Leukocyte cell-derived chemotaxin-2 poses a problem of mixed chemistry. The site is built largely from loops, with tyrosines, prolines and a valine lying among histidines, arginines and amides, so a binder has to cover nonpolar surface without stranding the polar groups beside it. The binder here is a 70-residue minibinder. All structures and binding outcomes are computed, not measured.

Target sequence: MFSTGVLLSAVLISTALAGPWANICAGKSSNEIRTCDSHGCGQYTAQRTHRLHQGVDVLCSDGATVYAPFTGMIVGQEKPYKNKNAINNGVRISGRGFCIKMFYIKPIKYKGSIKKGEKLGTLLPLQKVYPGIQSHIHIENCDLSNPTMYL

Starting binder: VNDNLPIDEQAKAQAREYLKAGKIDVSKVEKMEVLIKKGNKVSLQYEYNGLPYWLAAIFEDGKVDILEPQ

Each candidate is made from, and compared with, the best design so far, called the parent.

## Ile36→His

Ile36→His may render the binder less potent than the parent, according to the prediction. Ile36, on the binder's first strand, rests against target Pro131. Polar histidine plausibly suits that ring less well, but the variant has no reliable pose to inspect.

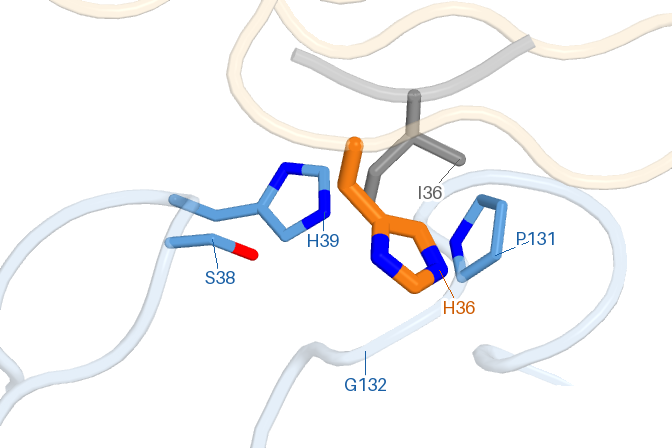
Ile36→His near target Pro131 and His39, with the old side chain gray, the new one orange and target residues blue. Only one of the repeated predictions is pictured each time, with dashes for its possible hydrogen bonds; the description keeps to bonds found in a majority of the models.

## Glu68→Gly

With Glu68→Gly, predicted binding stays put. The binder's tail loses hydrogen bonds to target Thr49 and a salt bridge to target Arg51, but keeps its backbone bonds to target Tyr81 and Tyr130. The carboxylate may barely repay the cost of shedding water. The parent stays.

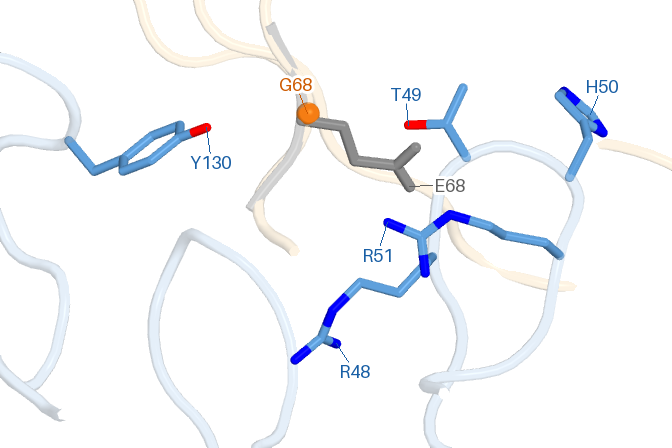
Glu68→Gly beside target Thr49, Arg51 and Tyr130.

## Leu19→His and Gln70→Asn

The Leu19→His, Gln70→Asn variant is predicted to bind far less tightly than the parent. Helical Leu19 only grazes target Thr49 and His50, whereas terminal Gln70 nestles among target Pro80, Tyr81, Phe103, Tyr104 and His138. A shorter amide might fit poorly there, but no dependable pose emerges and neither substitution is isolated.

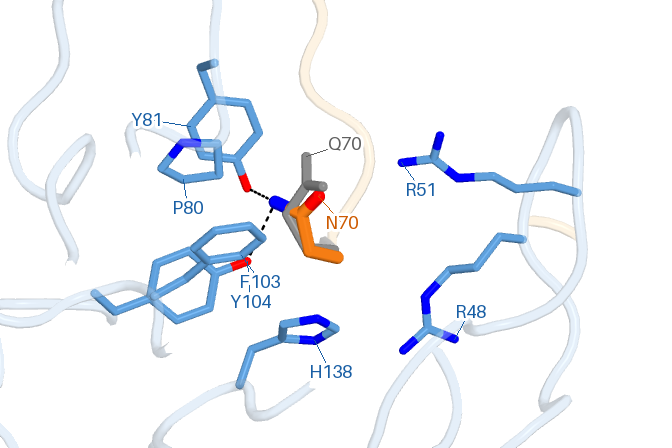
Gln70→Asn among target Pro80, Tyr81, Phe103 and Tyr104.

## Tyr18→Asn and Tyr53→Ala

By the model's reckoning, Tyr18→Asn with Tyr53→Ala makes a far weaker binder. Helical Tyr18 has no steady target contact, while Tyr53, on the third strand, covers target Gln47, Arg48 and Thr49. Removing both rings could cost interface packing or fold stability; the variant's placement is too uncertain to tell.

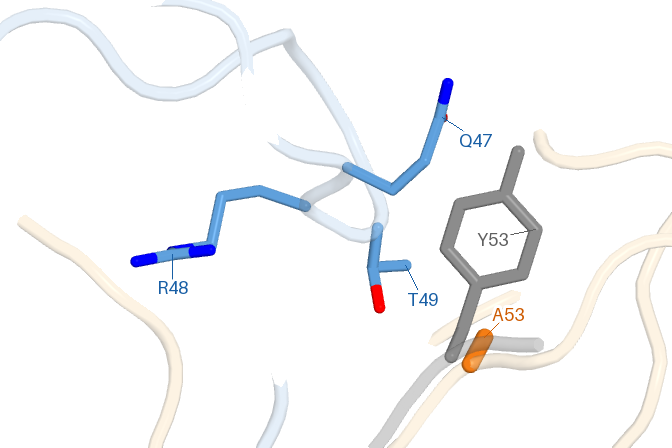
Tyr53→Ala, laid onto the parent's pose, with target Gln47, Arg48 and Thr49.

## Trp54→Tyr and Leu67→Phe

If we introduce Trp54→Tyr and Leu67→Phe, we see tighter predicted binding. On the third strand, Tyr54 still lies against target His39 and Gly40 but loses tryptophan's hydrogen bond to the backbone of target Ser38. On the fourth, Phe67 keeps leucine's contacts with target Tyr81, Asn85 and Tyr130 and adds Asn83 and Val129. The broader ring may fill this patch better, though the pair cannot apportion credit. Both substitutions carry forward.

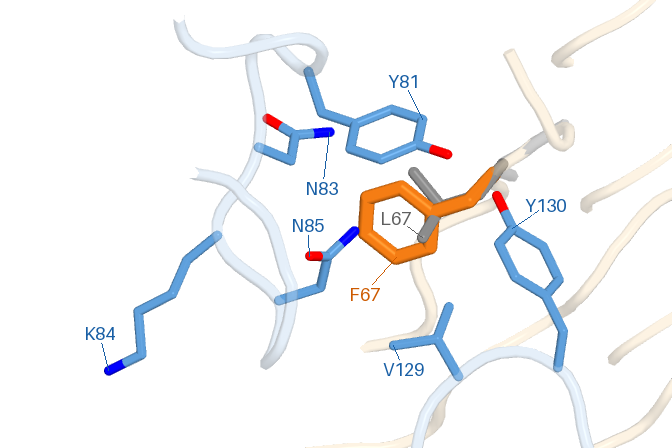
Leu67→Phe among target Tyr81, Asn83, Val129 and Tyr130.

## Pro69→Leu and Gln70→Ile

Taken together, Pro69→Leu and Gln70→Ile appear to strongly disfavor modelled binding. Leu69 keeps proline's contacts with target Tyr130 and Ile133, but Ile70 cannot make glutamine's hydrogen bond to the backbone of target Pro80. Binder Phe67 also loses contact with target Tyr130, suggesting that the tail shifts.

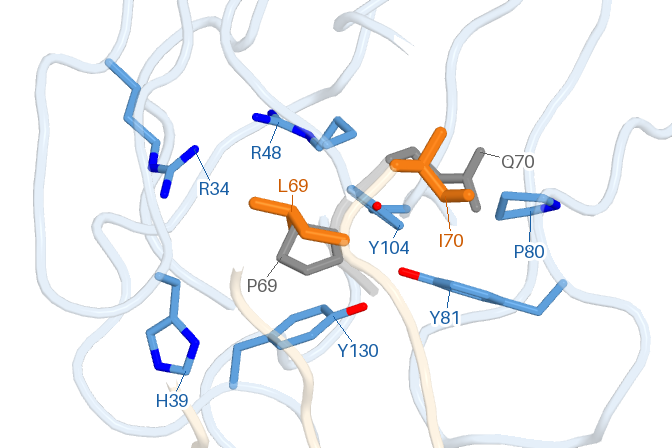
Pro69→Leu and Gln70→Ile near target Arg48, Pro80 and Tyr130.

## Pro52→Lys

Pro52→Lys may render the binder more potent than the parent, by this calculation. Pro52 merely brushes target Gln47, and lysine makes no lasting target contact, so contacts do not explain the gain. Restoring a backbone NH may suit the binder's third strand. Lys52 carries forward.

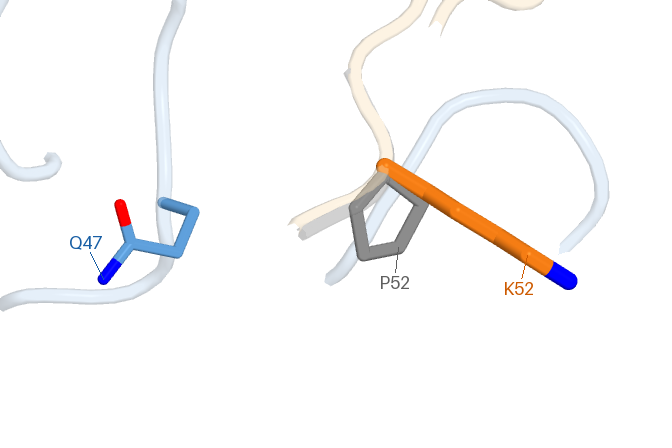
Pro52→Lys with target Gln47.

## Ser43→Lys and Ile58→Trp

With Ser43→Lys and Ile58→Trp, predicted binding goes down sharply. On the second strand, Lys43 trades serine's hydrogen bond to target His39 for packing. On the third, Trp58 keeps isoleucine's contact with target Val129 and reaches Asn85 and Ala86. Meanwhile, binder Ile36, Lys38 and Lys41 all come off target Pro131, so bulk at either position may prop the sheet away.

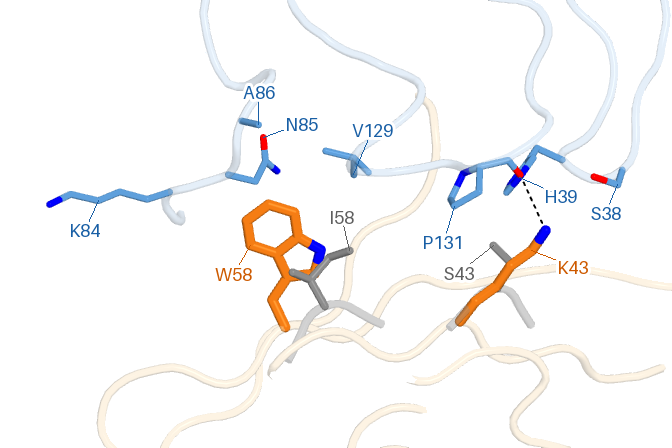
Ser43→Lys and Ile58→Trp with target His39, Asn85, Val129 and Pro131.

## Pro69→Leu

The Pro69→Leu variant is predicted to bind far less tightly than the parent. Leucine adds packing against target Arg48, Tyr104 and His136, yet binder Phe67 loses target Val129 and Tyr130. Compact, rigid proline probably holds the tail in a shape that seats Phe67. This substitution alone could account for the earlier loss alongside Ile70.

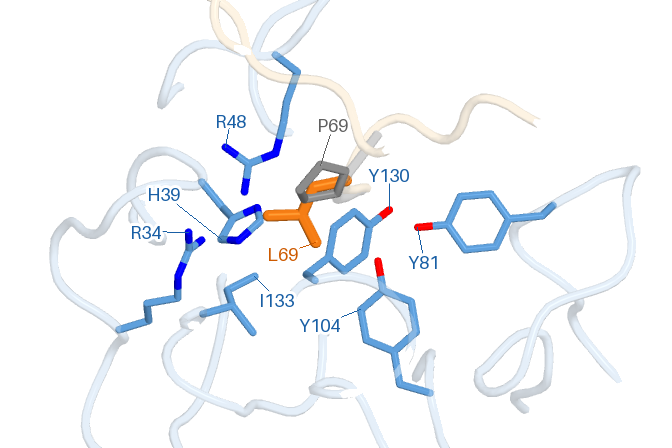
Pro69→Leu among target Arg48, Tyr104, Tyr130 and Ile133.

## Phe67→Leu

By the model's reckoning, the Phe67→Leu reversion is a far weaker binder than the parent. The position loses its reach to target Asn83 and Val129. Because binder Tyr54 remains, this isolates the value of the phenyl ring and suggests that it drove the earlier paired gain.

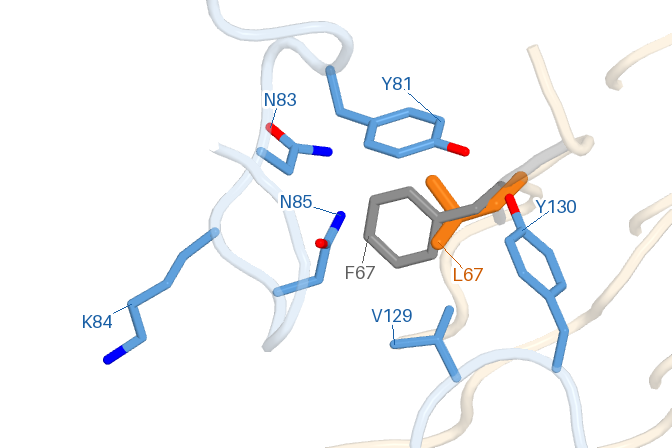
Phe67→Leu with target Tyr81, Asn83, Val129 and Tyr130.

## Pro69→Asn and Gln70→Val

If we introduce Pro69→Asn and Gln70→Val, we see looser predicted binding. Asn69 gains hydrogen bonds to target Arg34, Arg48, Tyr104 and His136, while Val70 keeps glutamine's packing without its bond to target Pro80. Binder Phe67 loses target Val129. The new bonds may not offset burying an amide and freeing the backbone.

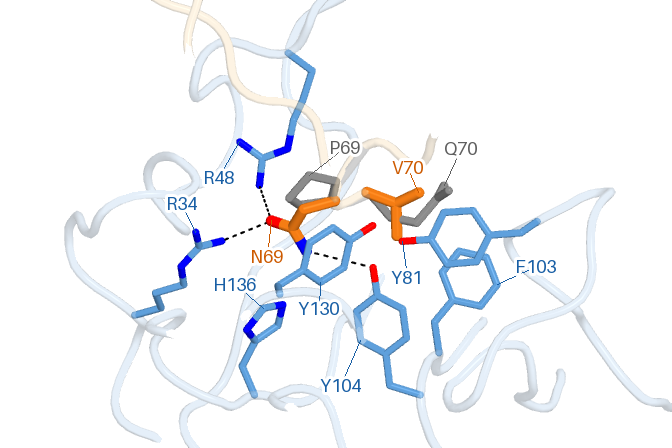
Pro69→Asn and Gln70→Val with target Arg34, Arg48, Tyr104 and His136.

## Gln70→Met

Taken on its own, Gln70→Met appears to disfavor computed binding. Methionine touches the same target rings as glutamine but cannot donate a hydrogen bond to the backbone of target Pro80. That difference need not be the cause.

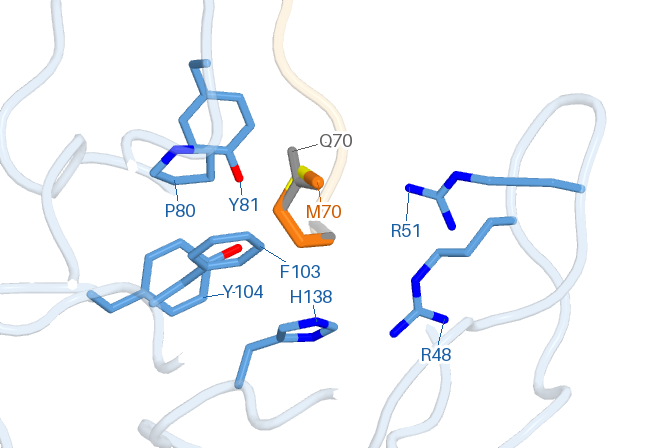
Gln70→Met among target Pro80, Phe103, Tyr104 and His138.

## Gln70→Val

Gln70→Val may leave the binder about as potent as the parent, in the model. Valine retains the packing and also lacks the bond to target Pro80, so that bond looks dispensable. This points to Asn69 as the likely liability in the earlier pair. The parent keeps Gln70.

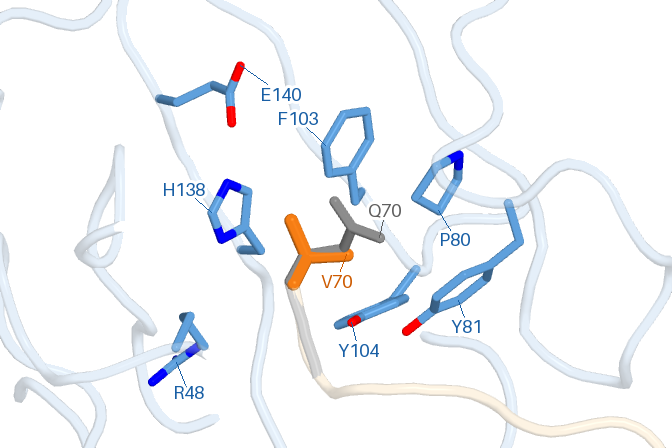
Gln70→Val among target Pro80, Tyr81, Phe103 and His138.

## Gln70→Leu

With Gln70→Leu, predicted binding goes down. Leucine loses the bond to target Pro80 and has the same partners as valine, so contacts do not explain their difference. Perhaps a nonpolar side chain fits here only when small.

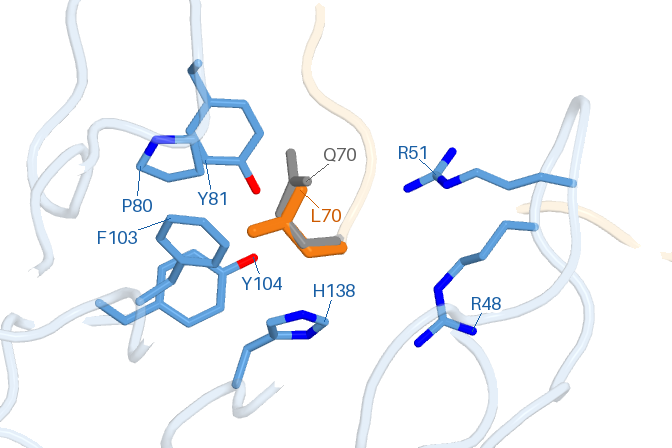
Gln70→Leu among target Pro80, Tyr81, Tyr104 and His138.

## Ser43→Ala

The Ser43→Ala variant is predicted to bind more tightly than the parent. Serine's hydrogen bond to target His39 gives way to a glancing touch, so no added contact explains the gain. A methyl group may be cheaper to bury than a hydroxyl. Ala43 carries forward.

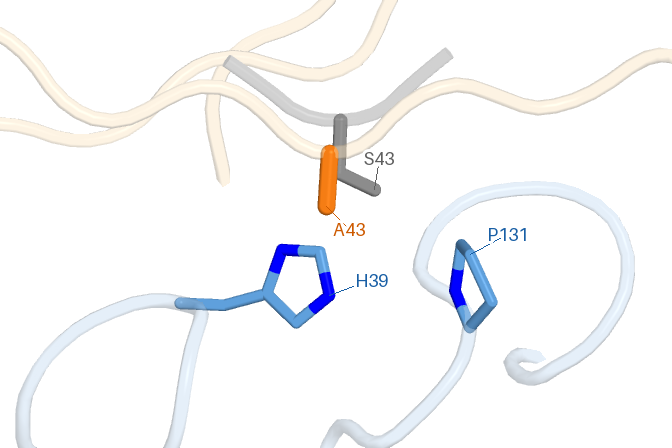
Ser43→Ala with target His39 and Pro131.

## Tyr53→Phe

By the model's reckoning, the Tyr53→Phe variant is about as good a binder as the parent. The ring still covers target Arg48 and Thr49 and also meets Gln47, so the hydroxyl seems unnecessary. Tyr53 stays.

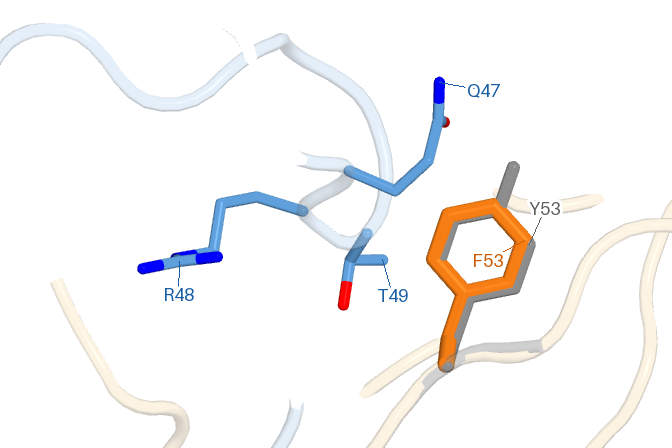
Tyr53→Phe against target Gln47, Arg48 and Thr49.

## Lys41→Arg

If we introduce Lys41→Arg, we see steady predicted binding. From the second strand, arginine preserves lysine's packing against target Lys128 and Pro131 and adds a hydrogen bond to the backbone of target Gln127. Competition from water may cancel its value. Lys41 stays.

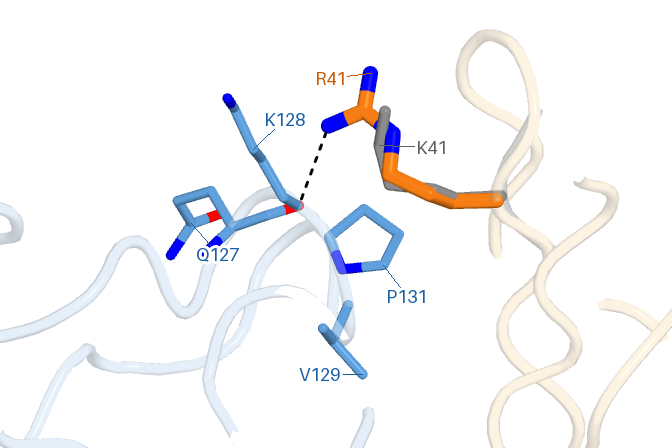
Lys41→Arg with target Gln127, Lys128 and Pro131.

## The resulting design

The best design combines Ser43→Ala, Pro52→Lys, Trp54→Tyr and Leu67→Phe. It is predicted to bind far better than the start, with a confidently modelled interface.

Final sequence: VNDNLPIDEQAKAQAREYLKAGKIDVSKVEKMEVLIKKGNKVALQYEYNGLKYYLAAIFEDGKVDIFEPQ

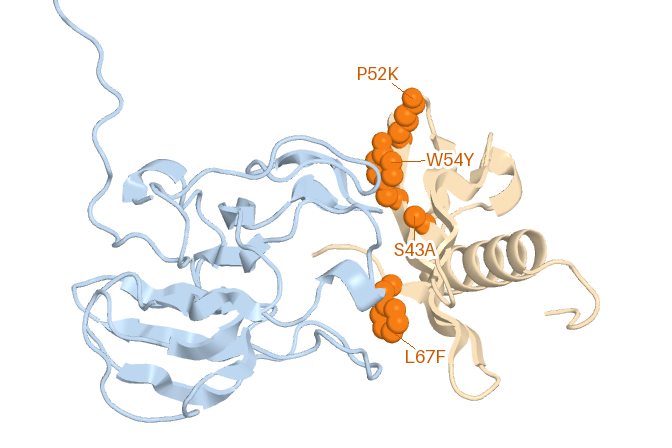
The final complex, with the target pale blue, the binder pale orange and side chains that differ from the start as orange spheres.

## What this target wants

The predictions favor phenylalanine at binder position 67, spanning target Tyr81, Asn83, Asn85, Val129 and Tyr130, with proline at 69 apparently shaping the tail. Binder position 70 accepts glutamine or valine among the target's aromatic rings, while at 68 backbone hydrogen bonds seem sufficient.

Across the binder's sheet, they favor isoleucine over histidine at 36, against target Pro131, alanine over serine at 43, beside target His39, and lysine over proline at 52. Either tyrosine or phenylalanine serves at binder position 53, and either lysine or arginine at 41. Binder Tyr54 covers target Ser38 to Gly40, but its separate benefit is untested.

The models disfavor leucine and probably asparagine at binder position 69, methionine or leucine at 70, and enlarging 43 and 58 together. Extra contacts bring no predicted gain here when they come at the expense of existing packing.